The starting design is a 119-residue nanobody modelled against a sulfurtransferase from Pseudomonadota.

Target sequence: MEIILDKNGHLIDKEAWNLQVANQLAQTDNLKLTKQHEQIILAVRAIFEETGDTPPMRLLIKVLRQQLDDSIDSRYLYRLFPDGPVRLCSKYAGLPKPKHCM

Starting nanobody: QVQLVESGGGLVQAGGSLRLSCAASGSTSRPLSRGWYRQAPGKQRELVATINSLGYTNYADSVKGRFTISRDNAKNTVYLQMNSLKPEDTAVYYCRHLYIRGLDVDSYWGQGTQVTVSS

The predicted pose of the binder on its target:
Amino acid sequence: MEIILDKNGHLIDKEAWNLQVANQLAQTDNLKLTKQHEQIILAVRAIFEETGDTPPMRLLIKVLRQQLDDSIDSRYLYRLFPDGPVRLCSKYAGLPKPKHCM
Amino acid sequence: QVQLVESGGGLVQAGGSLRLSCAASGSTSRPLSRGWYRQAPGKQRELVATINSLGYTNYADSVKGRFTISRDNAKNTVYLQMNSLKPEDTAVYYCRHLYIRGLDVDSYWGQGTQVTVSS
């Protein structure tokens, strides 16, 4: 499958996204996605579809605590997505670059 | 004020099937997630199945292949088809909706419907 990315490594056609695309995007960062990664990426994408924006960290954690595990915190997210859970999840979810990093 | 009403519970013999329904009223916004949870006596409430606004589903390992979650958005209803029921599936089943409200998350629960599976 051919993936078309912009200069920042984000998917240009968001409608072409699926979990296989997410895995391919993560491979460019040498990150292998586990089921736990995929659940978080799906949550970020769902929040984006409902709000029009990538979620801030606090909202993402609130959603994940309700959907998956009440013990989830920022440390858990940084363990799965080093250097920036919201940034990396947005990339792997095929979403545009967060507005504050334009 | 979202109200969730479950139905379809009851007594069934092992190997049987039930279909649970959860109808929502009192909101026009779409939920981020709909789900089914269950609580057996003396146990903590556990996730059974979820379906998010994108249509992606997730199941507890104990029910995979036997239970199917589905939705009818026009009727604001979520379903749980439970096949090949076992005595260990006996529990009160709760419907849950999750909504985003600004930077917060609102969670709503139904009152529960009893499912009893006899051997």
């Amino acid at each position: 499958m051919e993936i078309i990315l912009d200069k920042n490594g984000h998917l240009i056609d968001k409608e072409a996204w699926n979990l296989q695309v997410a895995n391919q995007l993560a491979q460019t960062d040498n990150l292998k996605l586990t089921k736990q990664h995929e659940q978080i990426i799906l949550a970020v994408r769902a929040i984006f579809e409902e709000t029009g924006d990538t979620p801030p960290m606090r909202l993402l954690i609130k959603v994940l605590r309700q959907q998956l595990d009440d013990s989830i915190d920022s440390r858990y997210l940084y363990r799965l997505f080093p250097d920036g859970p919201v940034r990396l999840c947005s990339k792997y979810a095929g979403l545009p670059k967060p507005k504050h990093c334009m | 004020q979202v109200q969730l009403v479950e139905s379809g519970g009851g007594l069934v013999q092992a190997g049987g099937s039930l279909r649970l329904s959860c109808a929502a009223s009192g909101s026009t916004s779409r939920p981020l997630s709909r789900g089914w949870y269950r609580q057996a006596p003396g146990k903590q409430r556990e996730l059974v199945a979820t379906i998010n606004s994108l249509g992606y589903t997730n199941y507890a390992d104990s029910v995979k292949g036997r239970f199917t979650i589905s939705r009818d958005n026009a009727k604001n209803t979520v379903y749980l088809q439970m096949n090949s029921l076992k005595p260990e599936d006996t529990a009160v089943y709760y419907c849950r909706h999750l909504y985003i409200r600004g930077l917060d998350v609102d969670s709503y629960w139904g009152q529960g419907t009893q499912v009893t599976v006899s051997s």

Numbering runs sequentially along each chain and follows no antibody scheme. All structures here are computed, and every outcome is a prediction from a modelled interface, not a measurement.

The nanobody sits on a mostly helical surface. From its first binding loop, CDR1, Leu32 rests on a hydrophobic patch of target Ala46, Ile47 and Val63, while Arg30 pairs with target Glu50. In CDR2, Ser53 hydrogen-bonds to that glutamate, and Leu54 and Tyr56 lie along the target between Leu42 and Glu49. In CDR3, Arg96 and Leu98 meet target Gln66, Ile100 covers target Ile47 and Thr51, and Asp104 forms a salt bridge with target Lys62. This design is the first reference, the running best from which each mutant is made and against which it is judged.

## Mutant 1: L32K, I100Y, G102F

Together, L32K, I100Y and G102F score far below the reference. No reliable pose emerges. Binder Leu32 and Ile100 both lean on target Ile47 in the reference, so a charge and a bulky ring plausibly disrupt that nonpolar contact. Replacing Gly102 may also restrict CDR3.

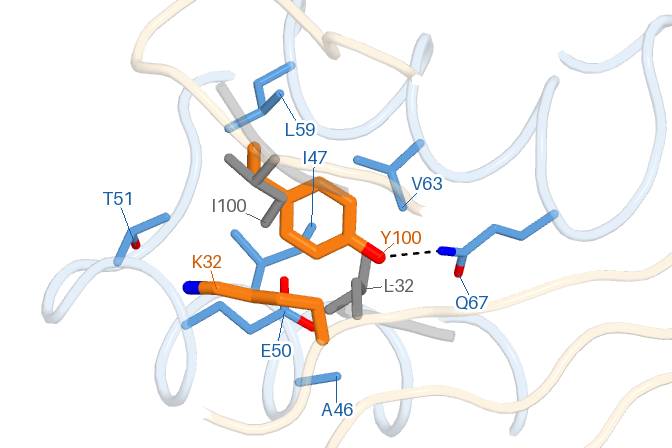
I100Y and L32K, old side chains in gray and new in orange, with target residues including Ala46, Ile47, Thr51 and Val63 in blue. Only one of the repeated predictions is pictured each time, with dashes for its possible hydrogen bonds; only those that persist from model to model count as bonds in the text.

## Mutant 2: L32F

L32F is predicted to stabilize the complex and becomes the reference. The ring keeps leucine's contacts with target Ala46, Ile47 and Val63 and also reaches Glu50, probably filling the patch more completely.

Contacts shift elsewhere too. Binder Leu47 and Thr50 engage target Gln67, and binder Asn58 bonds to target Gln39. Binder Arg30 and Ser53 lose their polar links to target Glu50, and binder Arg96 releases the backbone of target Gln66.

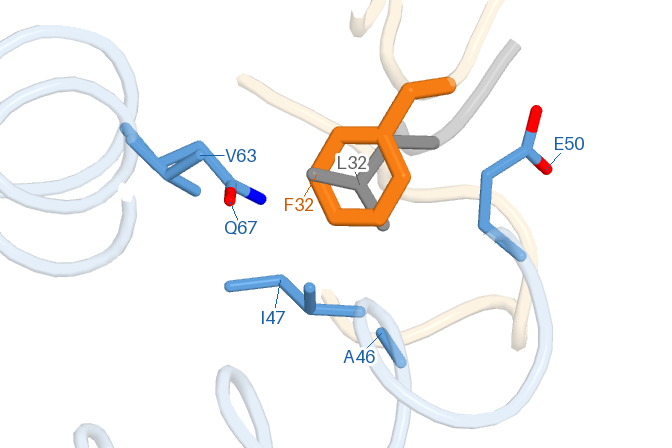
L32F beside target Ala46, Ile47, Glu50 and Val63.

## Mutant 3: L54Y, Y56K, V105T

With L54Y, Y56K and V105T, the nanobody is expected to be a much weaker binder. In CDR2, Tyr54 loses leucine's contact with target Arg45, and Lys56 only grazes target Leu42. In CDR3, Thr105 hardly reaches target Lys62. Thinner packing at all three sites is a likely cause, though their shares cannot be separated.

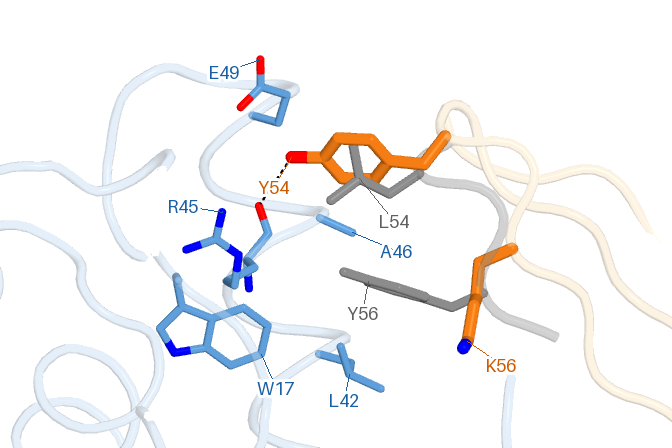
L54Y and Y56K with target Leu42, Arg45, Ala46 and Glu49.

## Mutant 4: N52A, D104N

The pair N52A and D104N comes out behind in the prediction. Binder position 52 makes little contact before or after. Binder Asn104 offers target Lys62 a hydrogen bond in place of aspartate's salt bridge and packing, so the missing charge may matter. Nearby, binder Arg96 and Leu103 gain hydrogen bonds while Thr50 loses its own.

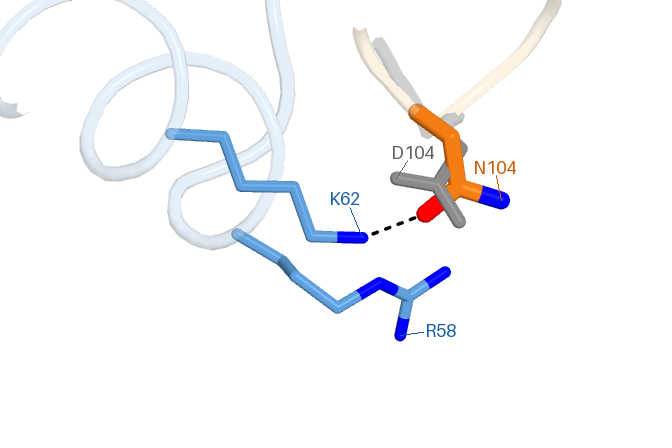
D104N next to target Arg58 and Lys62.

## Mutant 5: S53R, Y56N

Combining S53R with Y56N scores about level with the reference, which stays. Binder Arg53 gains a salt bridge to target Glu50, while the smaller Asn56 gives up most of tyrosine's contact with target Leu42. A gain and a loss within CDR2 may be cancelling.

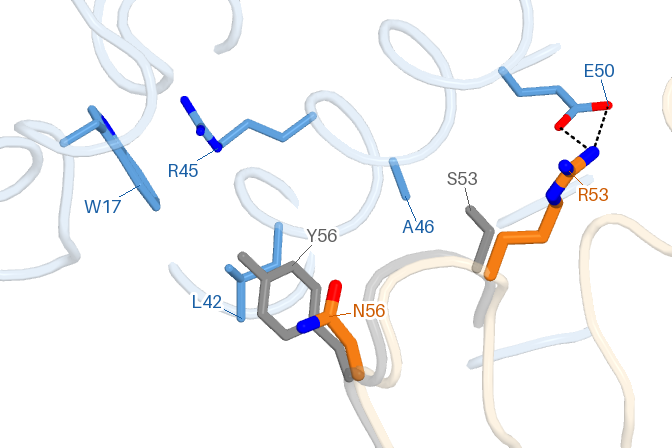
Y56N and S53R near target Leu42, Ala46 and Glu50.

## Mutant 6: S33N, N58Y, I100A

S33N, N58Y and I100A are predicted to destabilize the complex greatly. The mutant cannot be placed with confidence. In the reference, binder Ser33 lies against target Gln67, binder Asn58 bonds to target Gln39 and Gln67, and binder Ile100 covers target Ile47, Thr51 and Leu59. Alanine would leave much of that last surface bare, and tyrosine may not fit asparagine's polar site.

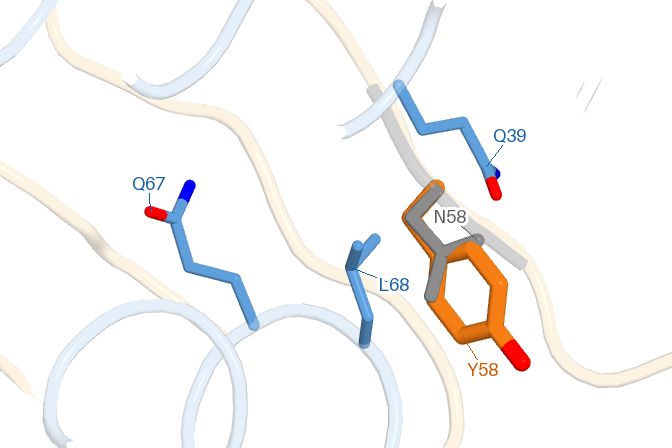
N58Y, laid onto the earlier design's pose, with target Gln39, Gln67 and Leu68.

## Mutant 7: R34S, N58L

The mutant carrying R34S and N58L scores below the reference. Binder position 34 has no lasting contact in either form. Binder Leu58 still touches target Gln39, but its side chain cannot hydrogen-bond there or to the Gln67 backbone. Binder Leu47 and Thr50 also let go of target Gln67, suggesting that this edge loosens despite some new CDR3 contacts.

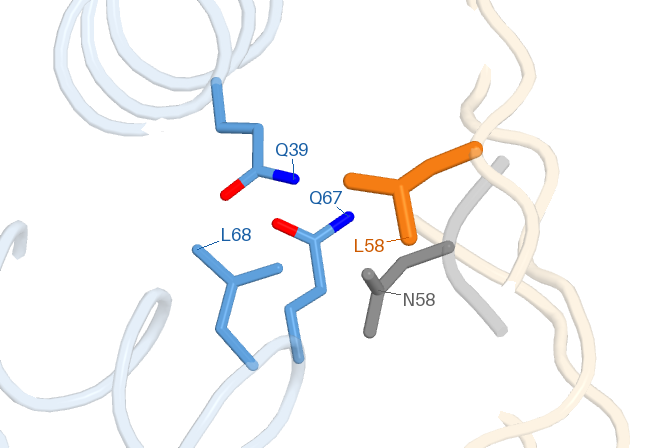
N58L among target Gln39, Gln67 and Leu68.

## Mutant 8: S29F, N52D, L103D

The prediction hardly moves with S29F, N52D and L103D, and they are not kept. Binder Phe29 finds no steady partner, and Asp52 only brushes the target. Binder Asp103 preserves the contact with target Pro56 and adds a backbone hydrogen bond to target Arg58, with no evident net benefit.

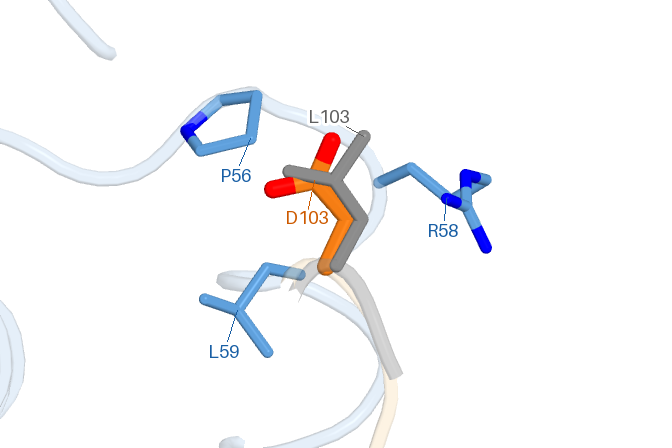
L103D beside target Pro56, Arg58 and Leu59.

## Mutant 9: T50Y, D104P

T50Y with D104P falls far behind in the prediction. No dependable pose is found, leaving only the old contacts as a guide. Tyrosine may crowd the spot where binder Thr50 bonds to the backbone of target Gln67. Proline at binder position 104 cannot form the salt bridge to target Lys62 and could also distort CDR3.

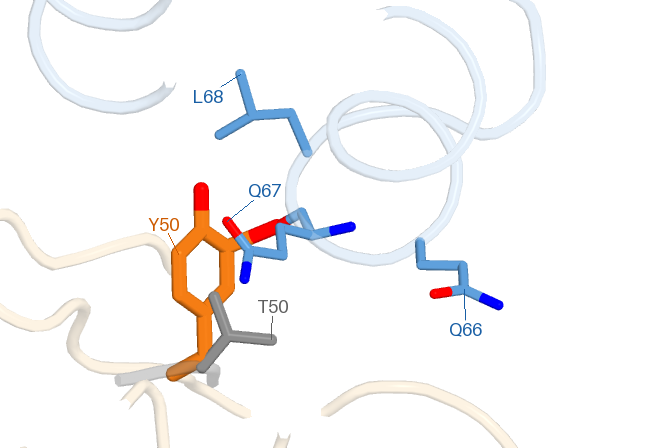
T50Y with target Gln66, Gln67 and Leu68.

## Mutant 10: F32W

F32W alone is expected to give a far weaker binder. The pose becomes uncertain, and here a single change is responsible. Tryptophan's larger ring system probably exceeds the space that binder Phe32 occupies among target Ala46, Ile47, Glu50 and Val63.

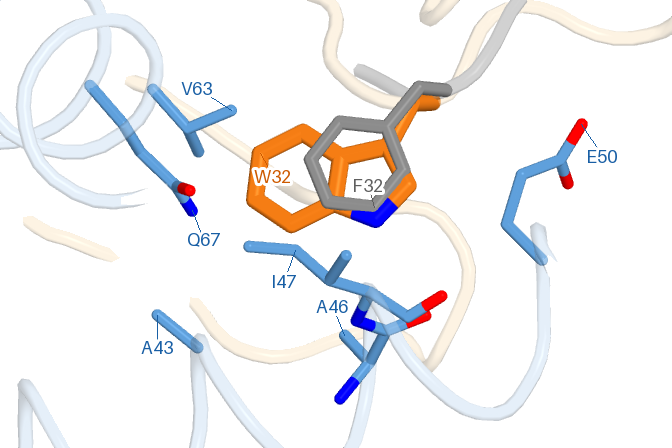
F32W amid target Ala43, Ala46, Ile47, Glu50 and Val63.

## Mutant 11: F32T, N52V, D104E

The set F32T, N52V and D104E scores far below the reference. It yields no trustworthy pose. Small, polar threonine at binder position 32 seems poorly suited to the target's hydrophobic patch. Binder Glu104 keeps its charge but reaches farther than aspartate, and neither it nor Val52 can be excluded as a cause.

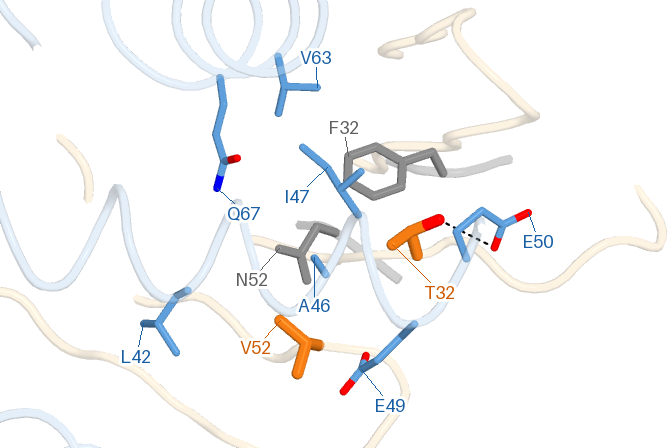
F32T and N52V near target Leu42, Ala46, Ile47, Val63 and Gln67.

## Mutant 12: T50H, R96Q, I100K

A large destabilization is predicted for T50H, R96Q and I100K. The new contacts are unresolved. Lysine at binder position 100 would bring a charge against target Ile47 and Leu59, which is probably costly. The other changes put the hydrogen bonds to target Gln66 and Gln67 at risk.

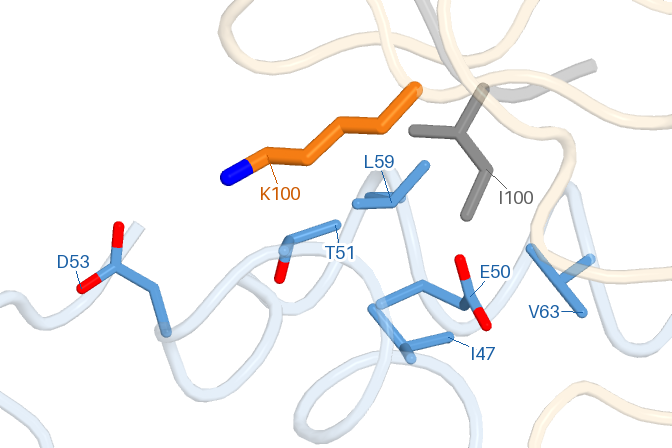
I100K with target Ile47, Glu50, Thr51 and Leu59.

## Mutant 13: L98Q

L98Q comes out behind the reference in the prediction. In CDR3, Gln98 stays against target Gln66 and adds hydrogen bonds to it and to Gln67, so the contacts do not explain the loss. One possibility is that stripping water from the amide costs more than the new bonds return.

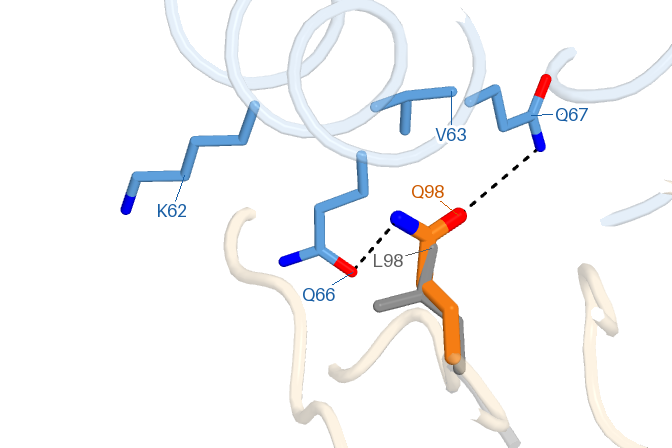
L98Q beside target Lys62, Val63, Gln66 and Gln67.

## Mutant 14: N52D, L103E

N52D and L103E are expected to make a stronger binder, and both carry forward into the new reference. Binder Asp52 now settles against target Ala46. Binder Glu103 retains the contact with target Pro56 and adds a backbone hydrogen bond to target Arg58, whose positive charge may suit an acidic neighbour. Mutant 8 has similar changes without a gain, so the cause is uncertain.

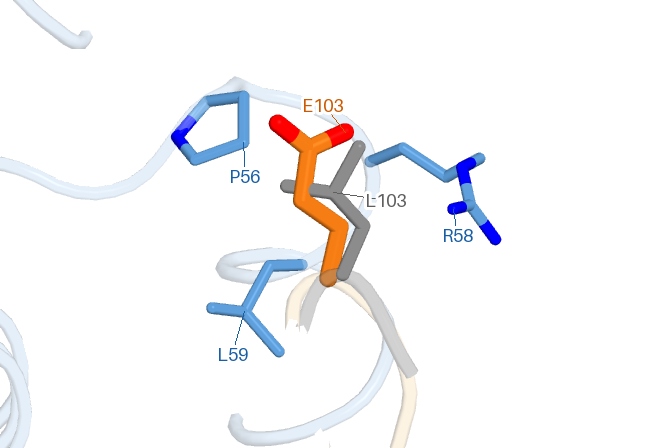
L103E next to target Pro56, Arg58 and Leu59.

## Mutant 15: D52L, R96T

D52L plus R96T roughly ties with the reference in the prediction and is not adopted. Binder Leu52 rests on target Gln67 instead of Ala46, and binder Thr96 loses arginine's hydrogen bond to target Gln66. Either both positions are tolerant or the new packing offsets the lost bond.

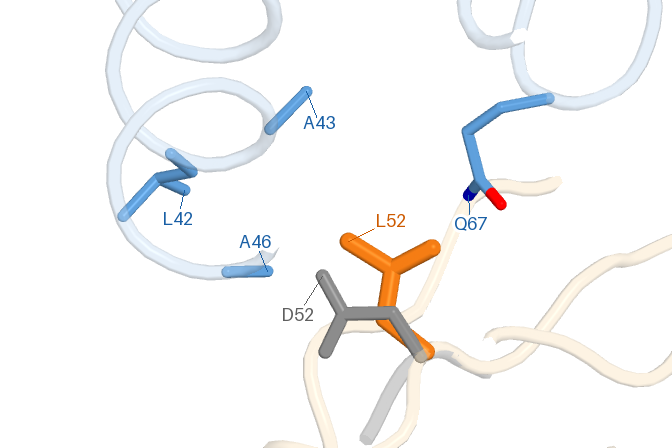
D52L among target Leu42, Ala43, Ala46 and Gln67.

## Mutant 16: V105E

On its own, V105E is predicted to destabilize the complex severely. Binder Glu105 gains a salt bridge to target Lys62 and a hydrogen bond to target Gln66, but the packing of binder Val105 and Asp104 against that lysine disappears. Nonpolar cover for the lysine's long stem may be worth more than another ion pair, and consecutive acids at binder positions 103 to 105 may repel each other.

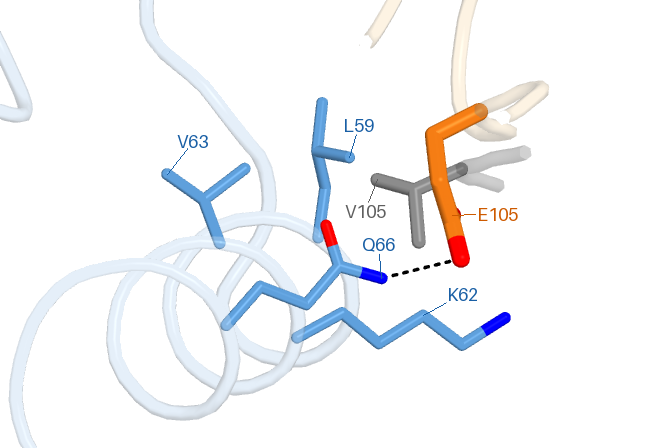
V105E with target Leu59, Lys62, Val63 and Gln66.

## Mutant 17: S33A, R34E, S53N

S33A, R34E and S53N together score above the reference, and this mutant replaces it. Binder Asn53 nestles against target Ala46 and hydrogen-bonds to its backbone and to target Glu50, residues that serine only skims. Binder Ala33 gives up a hydrogen bond to target Gln67, binder Arg96 gains one, and binder Glu34 just reaches the same glutamine. Asn53 offers the most visible explanation, but no mutant isolates it.

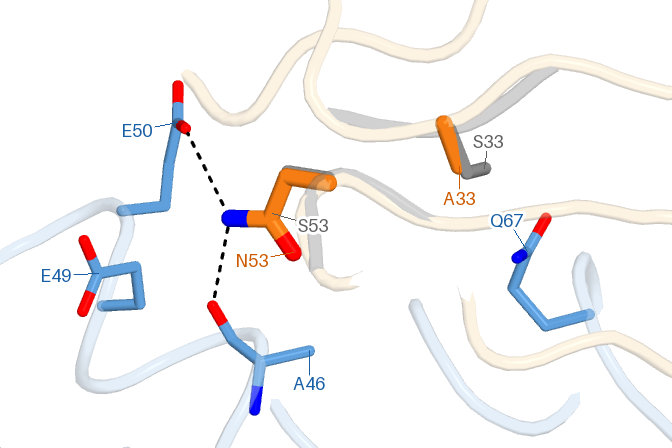
S53N and S33A near target Ala46, Glu49, Glu50 and Gln67.

## Mutant 18: E103L

The reversion E103L leaves predicted binding about the same, so the reference keeps Glu103. Leucine still lies against target Pro56 but lacks the backbone hydrogen bond to target Arg58. That bond appears to add little here, which hints that N52D contributes to the gain in mutant 14.

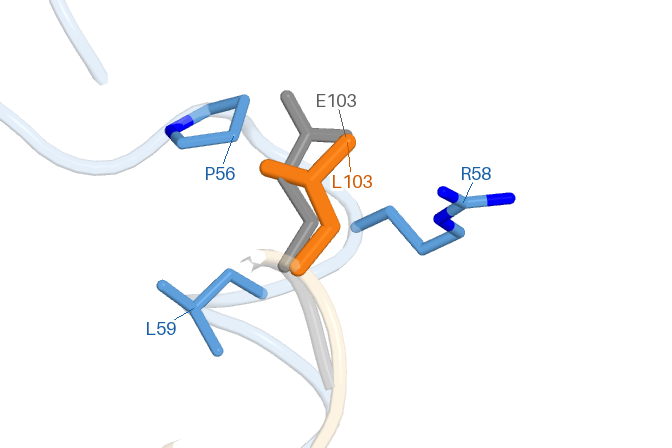
E103L beside target Pro56, Arg58 and Leu59.

## The resulting design

The best design overall is mutant 17, which carries L32F, S33A, R34E, N52D, S53N and L103E. It scores far above the starting design, and its interface is modelled with confidence.

Final nanobody: QVQLVESGGGLVQAGGSLRLSCAASGSTSRPFAEGWYRQAPGKQRELVATIDNLGYTNYADSVKGRFTISRDNAKNTVYLQMNSLKPEDTAVYYCRHLYIRGEDVDSYWGQGTQVTVSS

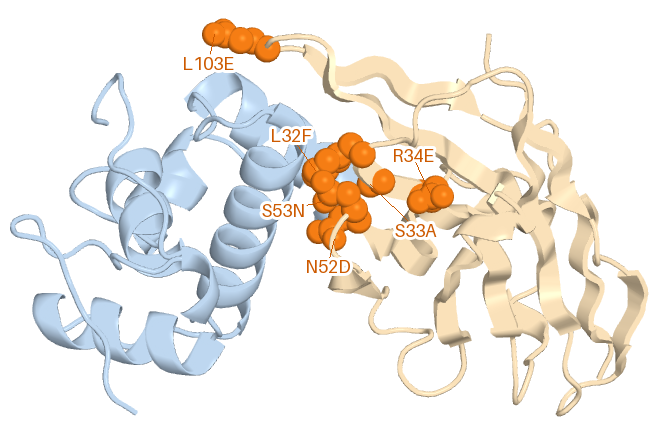
The whole final complex, with the target in pale blue, the binder in pale orange and side chains that differ from the start as orange spheres.

## What this target wants

The predictions favor a well-fitted hydrophobic centre over target Ala46, Ile47 and Val63. At binder position 32, phenylalanine does better than leucine, and tryptophan does far worse. Isoleucine suits binder position 100 alongside it. Every mutant that replaces Ile100, or puts lysine or threonine at 32, falls far behind, though always with other changes present.

Around that centre, the models favor compact polar side chains on the binder: Asn53 for target Ala46 and Glu50, Thr50 for the backbone of target Gln67, Asn58 for target Gln39, and Asp104 for target Arg58 and Lys62. They also favor keeping binder Leu54 and Tyr56 against the target helix bearing Leu42 and Arg45. These preferences rest on combined changes and are less certain. Binder positions 52 and 103 appear able to take either an acid or leucine.

Binder Leu98 and Val105 are best left nonpolar against target Gln66 and Lys62. Glutamine at 98 and glutamate at 105 each add polar bonds yet weaken predicted binding, so the predictions favor keeping hydrophobic side chains there over trading them for extra hydrogen bonds or charge pairs.